# Editing an antibody Fv against a Lachnospiraceae dihydrofolate reductase

The target was dihydrofolate reductase from Lachnospiraceae, possibly one domain of the full protein: MNLIALVDKKWGIANKGRELVDIPEDKKLFREETYGKVVIMGRKTLEALPNQSALVGRKNIVLTRNKDYEAKDVCLCHSVEDVLEKVKNVDSKDVYVIGGGQIYKEFLPYCDTAHITKVDYSYEADTYISDFDKLKDWRITGQSDEHTYFDICYEFVRYERKGKADEMPE

The starting binder was an antibody Fv: VH: EVKLEESGGGLVQPGGSMKLSCVASGFDFDYFEINWVRQSPEKGLEWVAEIASDGDDEVTYYAESVKGRFTISSDKSKRSVYLQMNNLRAEDTGIYFCSLKEAAYLYWGQGTLVTVSS VL: QAVVTQESALTTSPGETVTLTCRSSTGAVTIAKLPNWVQEKPDHLFTGLIGGAKHRAPGVPARFSGSLIGDKAALTITGAQTDDEAIYFCALRYSDRWVFGGGTKLTVL

Backbone model:
């Protein structure tokens, strides 16, 4: 599976349920990477999307422990095992974990590729993901030139798990 | 970095009650899956109960052998999970472990002994 | 209802490769059953080794590996050591419960 996230210098991803920064080129990359694919998210991430609505042109899998939860145009799952069952026949390269923090943590063991937008700033954040530069089983396999949006510097970095033997769907 | 510490075990008579505690640290206590698992010579490892939280919603599950007698609960302010055991039977005797599923892995405490004997 | 079955005992020698298996009574062991391997050493010391069928927990030696082989989960110890003598449990997830196998006692002579 793929993980895709925007992080600040401290690997923060959100504050009070909101993204840290809105970078148009990052949003464009996110759409290009995930369009026509399967995306996995938590209930809180779904509710933070525009109009609390599923991402158009993608198969949306939403994980919640609330069995009475209802949402339009999504596949509801109630456990990690439910999600893994739903994607068992989907090519690993076509599955993207998009957050939030607990969802990244739960599915990181099943990921072999991470697409990280690294913002060269430190925001106030209350939600974090693992620092991929410190994970021994991961290495950088791609890195963009520096980009800017107004006074914000950022880059796109791809990480891959060493050996790629750990991905569930192959 | 994950630490689990069980307490509250001891000797109790059949029909008695006991409350076990598990103090947990090293992870986000708003998001967890914590299980009680017991070990006995007769049954080996037996899953007993689960409590899981995703921040807003909490679910509990029970093994059929303990339904209606045991209650699992949490206190987030104390970073604790509890197992209230009522109407205890001799077959409930064993070492009770608090086990955390953190991402894909199971973490274990040291266990607390419960003996149900007259 | 669901039963998780493991070999009751296996014997190996230092330096040998040994494979422990885990079978579900409900059908094939898939990744969705979240296969976990747990080691018990004396004084009831439990250590998680493998999660998600294949993923070593932090700090677990590389000689321990997990896989799915046919319809079973497997734990392979490549180059067994004398301190690998322990009881090894498989745990499988069934929607609303965990089920443990009976454990495999591994003797290293």

HC and LC mark the binder's heavy and light chains, numbered sequentially along each chain. All structures and outcomes here were computed, and nothing was measured.

The site joined a basic patch, around target R43, K44 and R65, to helical surfaces carrying target E81, L84 and E85 and the stretch from Q102 to Y110. In the starting model, the aspartate-rich CDR-H2 faced the basic patch, CDR-H1 met target Q102, and CDR-H3 lay against target K105, E106 and P109. The LC loops covered the E81 helix and target P109 and Y110.

Each step was made on the template, meaning the best design so far, and compared with it.

## Step 1: D to N at HC position 57, L to F at LC position 34

Together these edits were predicted to be very harmful. HC D57 in CDR-H2 had rested against target N66, and LC L34 in CDR-L1 against target E81. Asparagine removed a negative charge near the basic patch, while phenylalanine put a larger hydrophobic group beside an acid. The variant could not be placed reliably on the target, so its contacts were unknown and either edit could have been responsible.

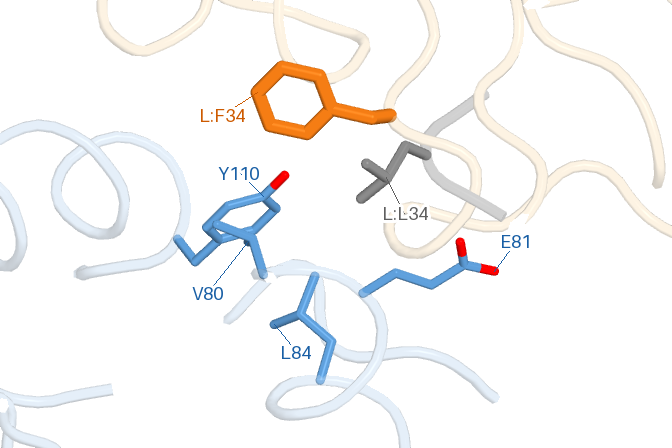
L to F at LC position 34, with the old side chain gray, the new one orange, and target V80, E81, L84 and Y110 blue. Only one of the repeated predictions is pictured each time, with dashes for its possible hydrogen bonds; a bond that most other predictions lack is treated as absent in the text.

## Step 2: D to E at HC position 54

This edit gave a much poorer predicted binder. HC D54 in CDR-H2 had lain against target R65 and hydrogen-bonded to its backbone, whereas the variant had no dependable binding mode. Glutamate keeps the charge and adds one methylene, which suggested that reach mattered here: a hydrogen bond to backbone leaves little room for adjustment.

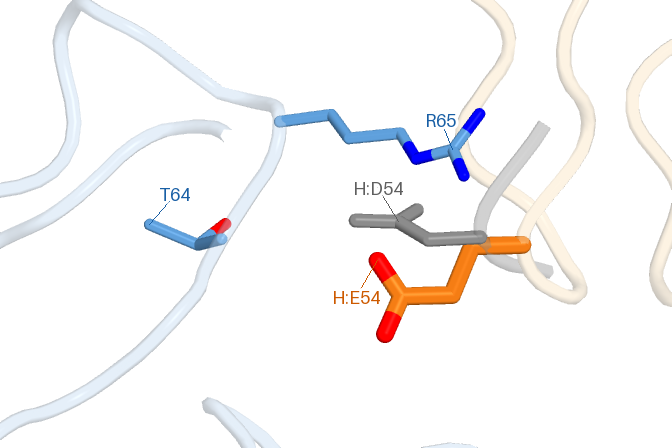
D to E at HC position 54, beside target T64 and R65.

## Step 3: Y to D at HC position 31, I to Y at LC position 31

The pair was predicted to be strongly harmful. HC Y31 in CDR-H1 had contacted target Q102, and LC I31 in CDR-L1 had leaned on target Y110. One edit exchanged a broad ring for a short acid, and the other replaced a compact hydrophobe with a ring. Lost packing and crowding were both plausible, but the modelled complex was too uncertain to distinguish them.

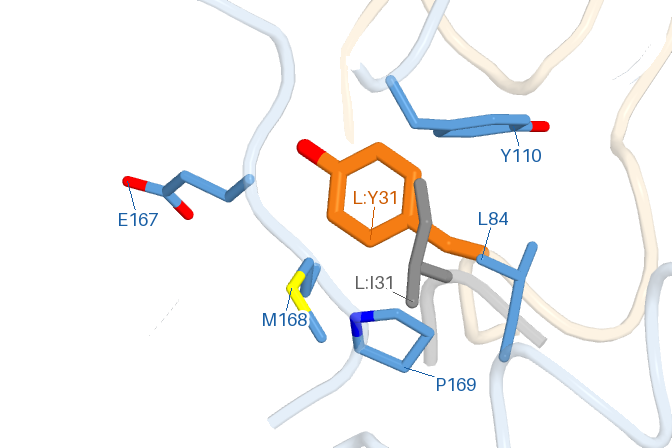
I to Y at LC position 31, with target L84, Y110 and E167 to P169.

## Step 4: S to E at HC position 53, D to K at HC position 54

A far poorer predicted binder resulted. In CDR-H2, HC S53 had only grazed target R65, while HC D54 had bonded to its backbone. Lysine cannot accept a hydrogen bond as aspartate does, and the basic patch may have repelled it. No trustworthy pose emerged, and the glutamate's share was unknown.

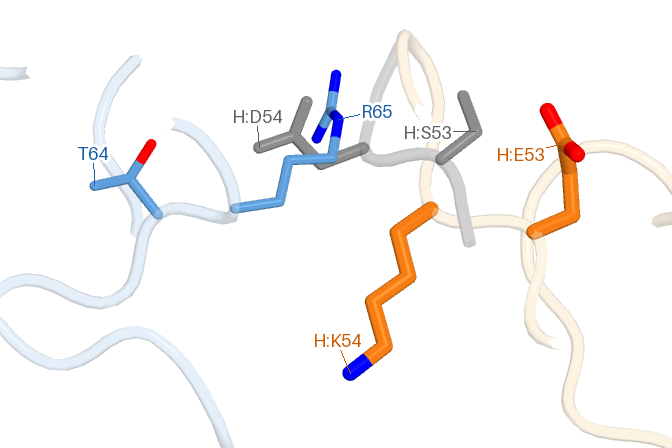
S to E at HC position 53 and D to K at HC position 54, near target T64 and R65.

## Step 5: D to E at HC position 54, R to L at LC position 93

These edits were predicted to be very harmful, leaving the binder's placement unresolved. LC R93 in CDR-L3 had formed a salt bridge with target E81, which leucine cannot make. However, the HC edit beside target R65 had already been a large setback alone, so this step said little about the arginine's value.

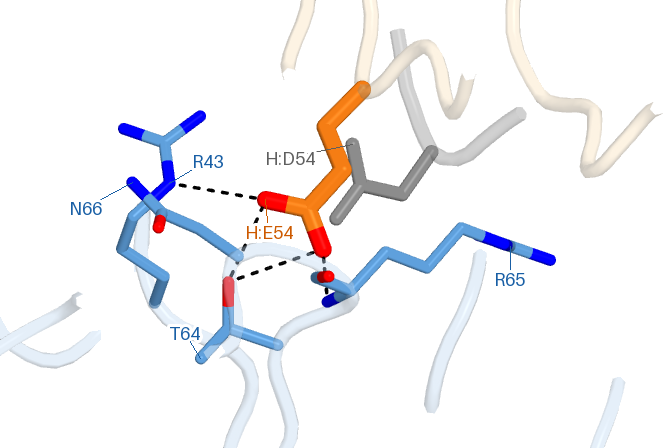
D to E at HC position 54, among target R43, T64, R65 and N66.

## Step 6: D to R at HC position 54, S to R at LC position 95

The variant was a much poorer predicted binder. LC S95 in CDR-L3 had scarcely reached target E81, and an arginine there could in principle have paired with that acid. The other arginine replaced the acid bonded to target R65 with a like charge. No credible complex was predicted, so any benefit on the LC side was hidden.

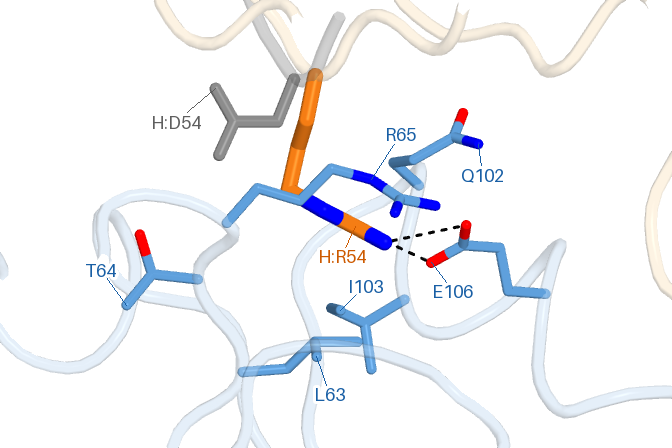
D to R at HC position 54, with target L63 to R65, Q102, I103 and E106.

## Step 7: D to Y at HC position 54

Tyrosine was predicted to be severely harmful. No well-defined arrangement replaced the aspartate's hold on target R65. With both a longer acid and a neutral ring faring badly as single edits, the likeliest reading was that this position needed shortness, probably together with a carboxylate.

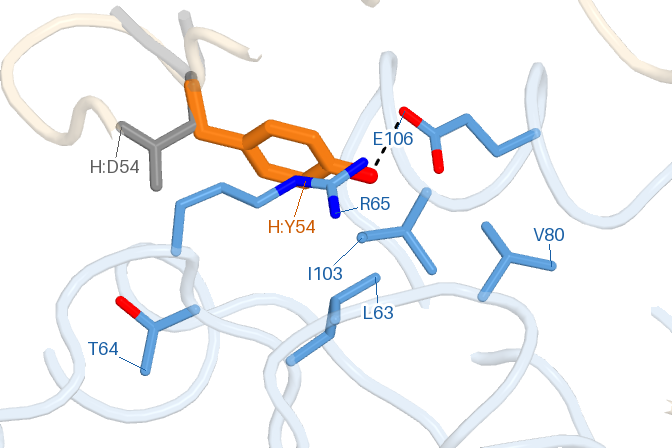
D to Y at HC position 54, with target L63 to R65, V80, I103 and E106.

## Step 8: D to L at HC position 54, D to Q at HC position 56

This combination made a far poorer predicted binder, with no settled position on the target. HC D56 had formed salt bridges with target R43 and K44, close to where HC D54 met target R65. Neutralizing both probably weakened the charge match between CDR-H2 and the basic patch, although the edit at HC position 56 was not isolated.

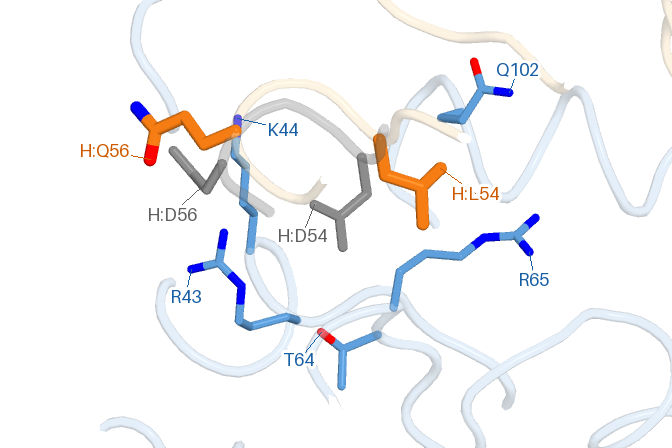
D to L at HC position 54 and D to Q at HC position 56, near target R43, K44 and R65.

## Step 9: Y to E at HC position 31, L to Q at LC position 34

The two edits were predicted to be highly harmful. HC Y31 had packed against target Q102, and LC L34 against target E81. Both replacements were flexible and more polar, with less nonpolar surface to offer. The new contacts could not be modelled with confidence, and neither edit could be blamed individually.

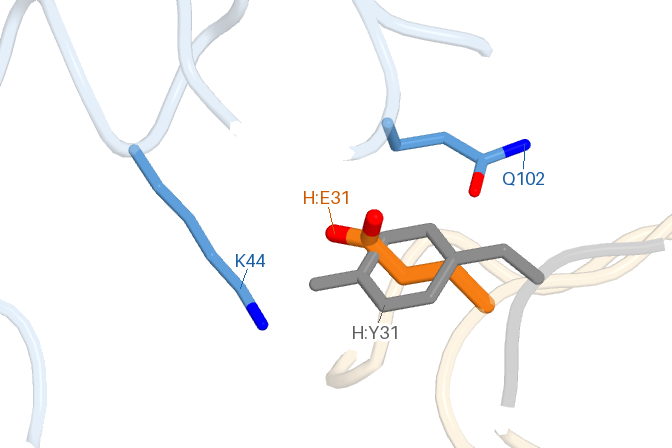
Y to E at HC position 31, beside target K44 and Q102.

## Step 10: Y to N at HC position 31, H to F at LC position 55

The outcome was a much poorer predicted binder. LC H55 in CDR-L2 had sat against target P109 and hydrogen-bonded to its backbone. Phenylalanine retained a ring without the nitrogens for that bond, while asparagine shrank the side chain facing target Q102. Either loss might have explained why the binder found no reliable fit.

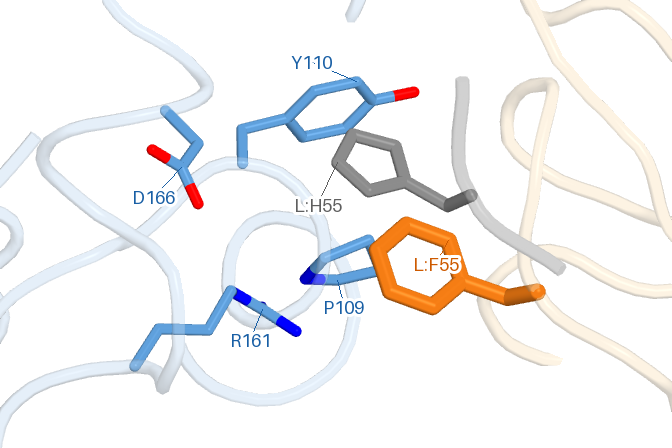
H to F at LC position 55, with target P109, Y110, R161 and D166.

## Step 11: A to K at LC position 32

This single edit was predicted to be very harmful. LC A32 in CDR-L1 had nestled against target L84 and E85. Lysine might seem a natural partner for that acidic helix, yet it gave no convincing pose. The snug space occupied by alanine's methyl group probably could not hold a long, charged side chain.

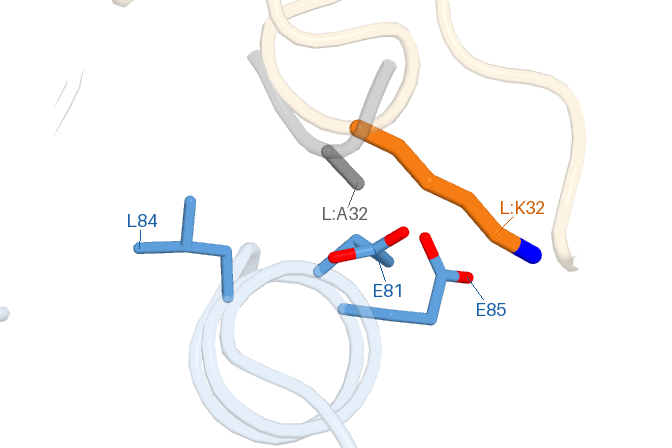
A to K at LC position 32, facing target E81, L84 and E85.

## Step 12: Y to R at HC position 31

Arginine produced a far poorer predicted binder, and the starting design remained the template. The tyrosine had touched target Q102, but the arginine's contacts could not be established. One possible cause was the added positive charge near target K44.

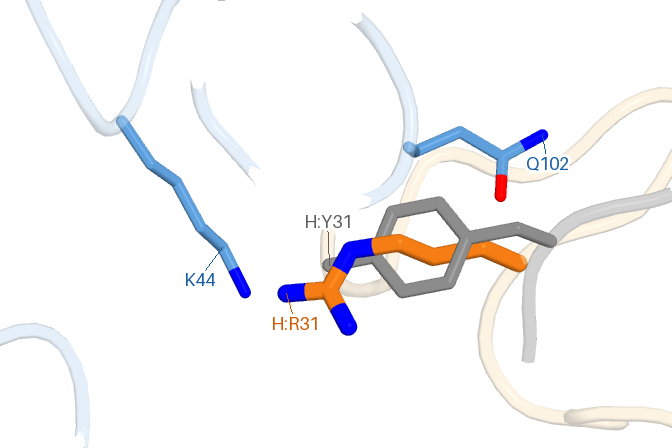
Y to R at HC position 31, beside target K44 and Q102.

## Step 13: L to G at LC position 34

This edit was predicted to be very helpful, and the variant became the template. Leucine had pressed against target E81, whereas glycine only brushed it. Elsewhere, HC D28 gained a hydrogen bond to target Q102, and HC D54 gained a salt bridge with target R43.

Some changes looked less favorable. The salt bridges from HC K101 to target E106 and from LC R93 to target E81 disappeared, and HC E33 came close to the like charge of target E81. Removing a hydrophobic side chain from beside an acid may have let the whole Fv settle differently, with gains that outweighed these costs.

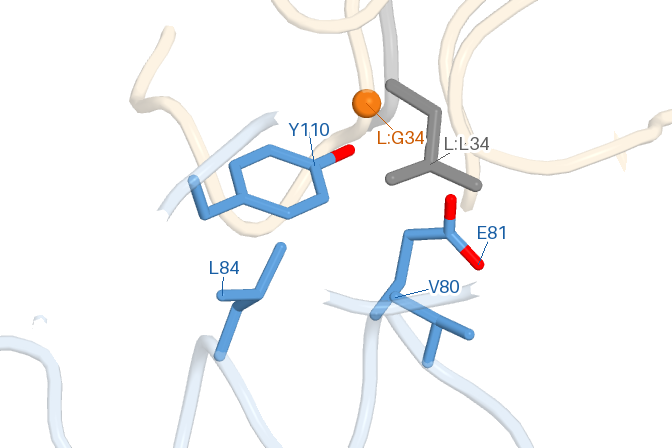
L to G at LC position 34, with target V80, E81, L84 and Y110.

## Step 14: G to R at LC position 34

The result was a much poorer predicted binder, so glycine stayed. Glycine had left room beside target E81, and arginine yielded no reliable complex despite its complementary charge. Since leucine was also inferior to glycine, and the pairs containing phenylalanine or glutamine had fared badly, space seemed to matter more than charge here.

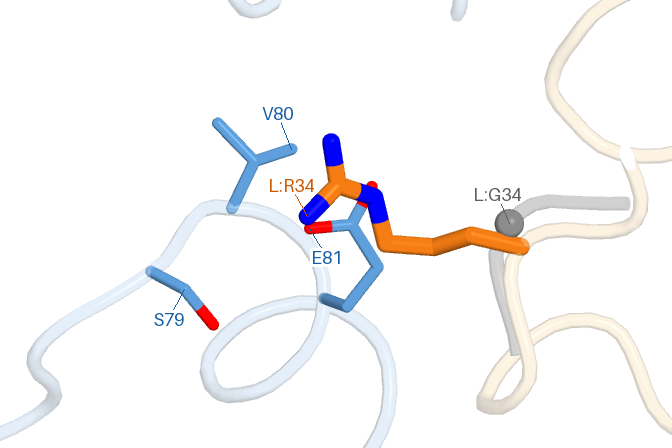
G to R at LC position 34, laid onto the earlier design's pose beside target S79, V80 and E81.

## Step 15: Y to E at HC position 31, A to M at HC position 103

Together these edits were predicted to be helpful, and both entered the template. HC Y31 had contacted target Q102 and E106, and glutamate kept only Q102. In CDR-H3, HC A103 had rested on target P109. Methionine lay against target K105 instead, plausibly along the lysine's hydrocarbon stem, and preserved the backbone hydrogen bond to target E106.

HC E33 also gained a salt bridge with target R65, while hydrogen bonds from HC D28 to target Q102 and from HC D54 to the target R65 backbone were lost. Neither edit could take the credit alone. The same glutamate had appeared in step 9 with a different partner and template, so its value was inseparable from context.

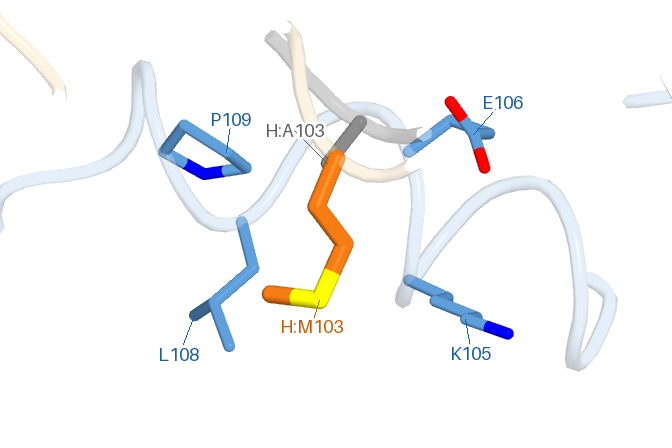
A to M at HC position 103, with target K105, E106, L108 and P109.

## Step 16: M to Y at HC position 103

Tyrosine gave a poorer predicted binder, and methionine was retained. The ring still met target K105, but the backbone hydrogen bond to target E106 was gone. Alanine and methionine had both allowed that bond, suggesting that the bulky, rigid ring displaced the loop.

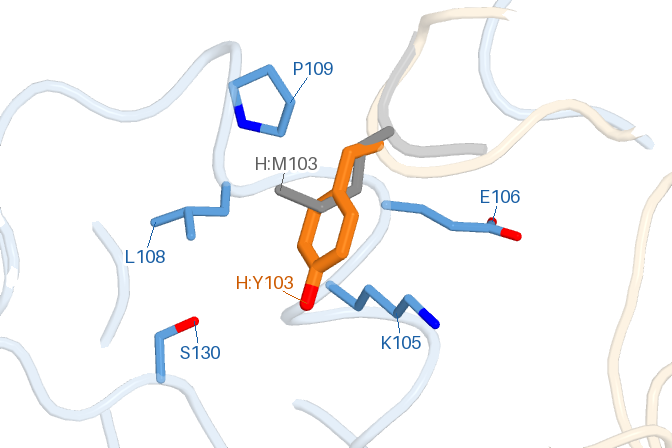
M to Y at HC position 103, with target K105, E106, L108, P109 and S130.

## Step 17: A to E at HC position 52, D to W at HC position 54

This pair was predicted to be strongly harmful and was dropped. Both original CDR-H2 residues had contacted target R65, and HC D54 had also made a salt bridge with target R43 and a backbone hydrogen bond with target K44. Enlarging both may have crowded the patch, and tryptophan could not keep the salt bridge, but the pose was too doubtful to confirm a cause.

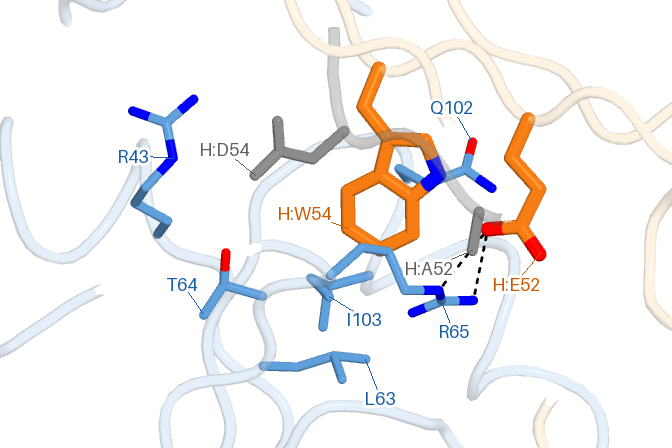
A to E at HC position 52 and D to W at HC position 54, near target R43, L63 to R65, Q102 and I103.

## The resulting design

The best design came from step 15: VH: EVKLEESGGGLVQPGGSMKLSCVASGFDFDEFEINWVRQSPEKGLEWVAEIASDGDDEVTYYAESVKGRFTISSDKSKRSVYLQMNNLRAEDTGIYFCSLKEMAYLYWGQGTLVTVSS VL: QAVVTQESALTTSPGETVTLTCRSSTGAVTIAKGPNWVQEKPDHLFTGLIGGAKHRAPGVPARFSGSLIGDKAALTITGAQTDDEAIYFCALRYSDRWVFGGGTKLTVL

It carried L to G at LC position 34, Y to E at HC position 31 and A to M at HC position 103. It was a far better predicted binder than the start, with a confidently modelled interface.

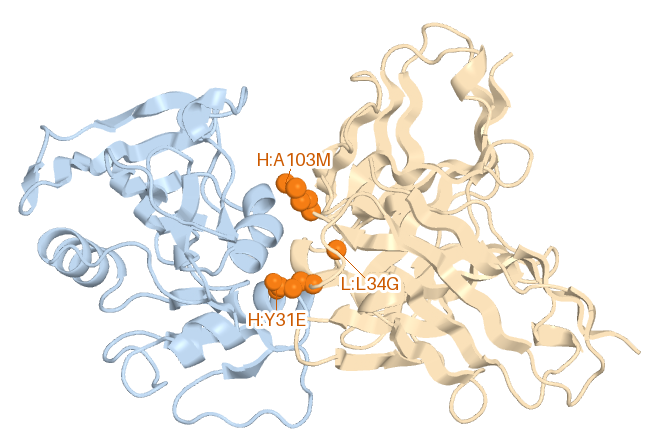
The whole final complex, with the target pale blue, the binder pale orange and side chains that differ from the start as orange spheres.

## What this target wanted from a binder

The predictions favored acids facing the basic patch. HC D54, D56 and D57 formed salt bridges with target R43, and HC E33 with target R65, while HC E58 to Y61 ran alongside target R65 and K67. Aspartate at HC position 54 had the strongest support, since every variant replacing it fared far worse, even with glutamate alone.

Against the E81 helix, the predictions favored small residues: glycine at LC position 34 and alanine at LC position 32. Target E81 was engaged from other loops, through a salt bridge from HC K101 and packing by LC R93 and W98.

Along the Q102 to Y110 stretch, HC E31 met target Q102, HC E102 paired with target K105, and LC H55 rested on target P109. HC position 103 did best with flexible methionine, introduced together with HC E31, which reached target K105 while keeping the backbone bond to target E106.

The predictions argued against replacing HC D54, placing arginine at HC position 31 or tyrosine at HC position 103, and putting long basic side chains at LC positions 32 and 34 merely because target acids lay nearby.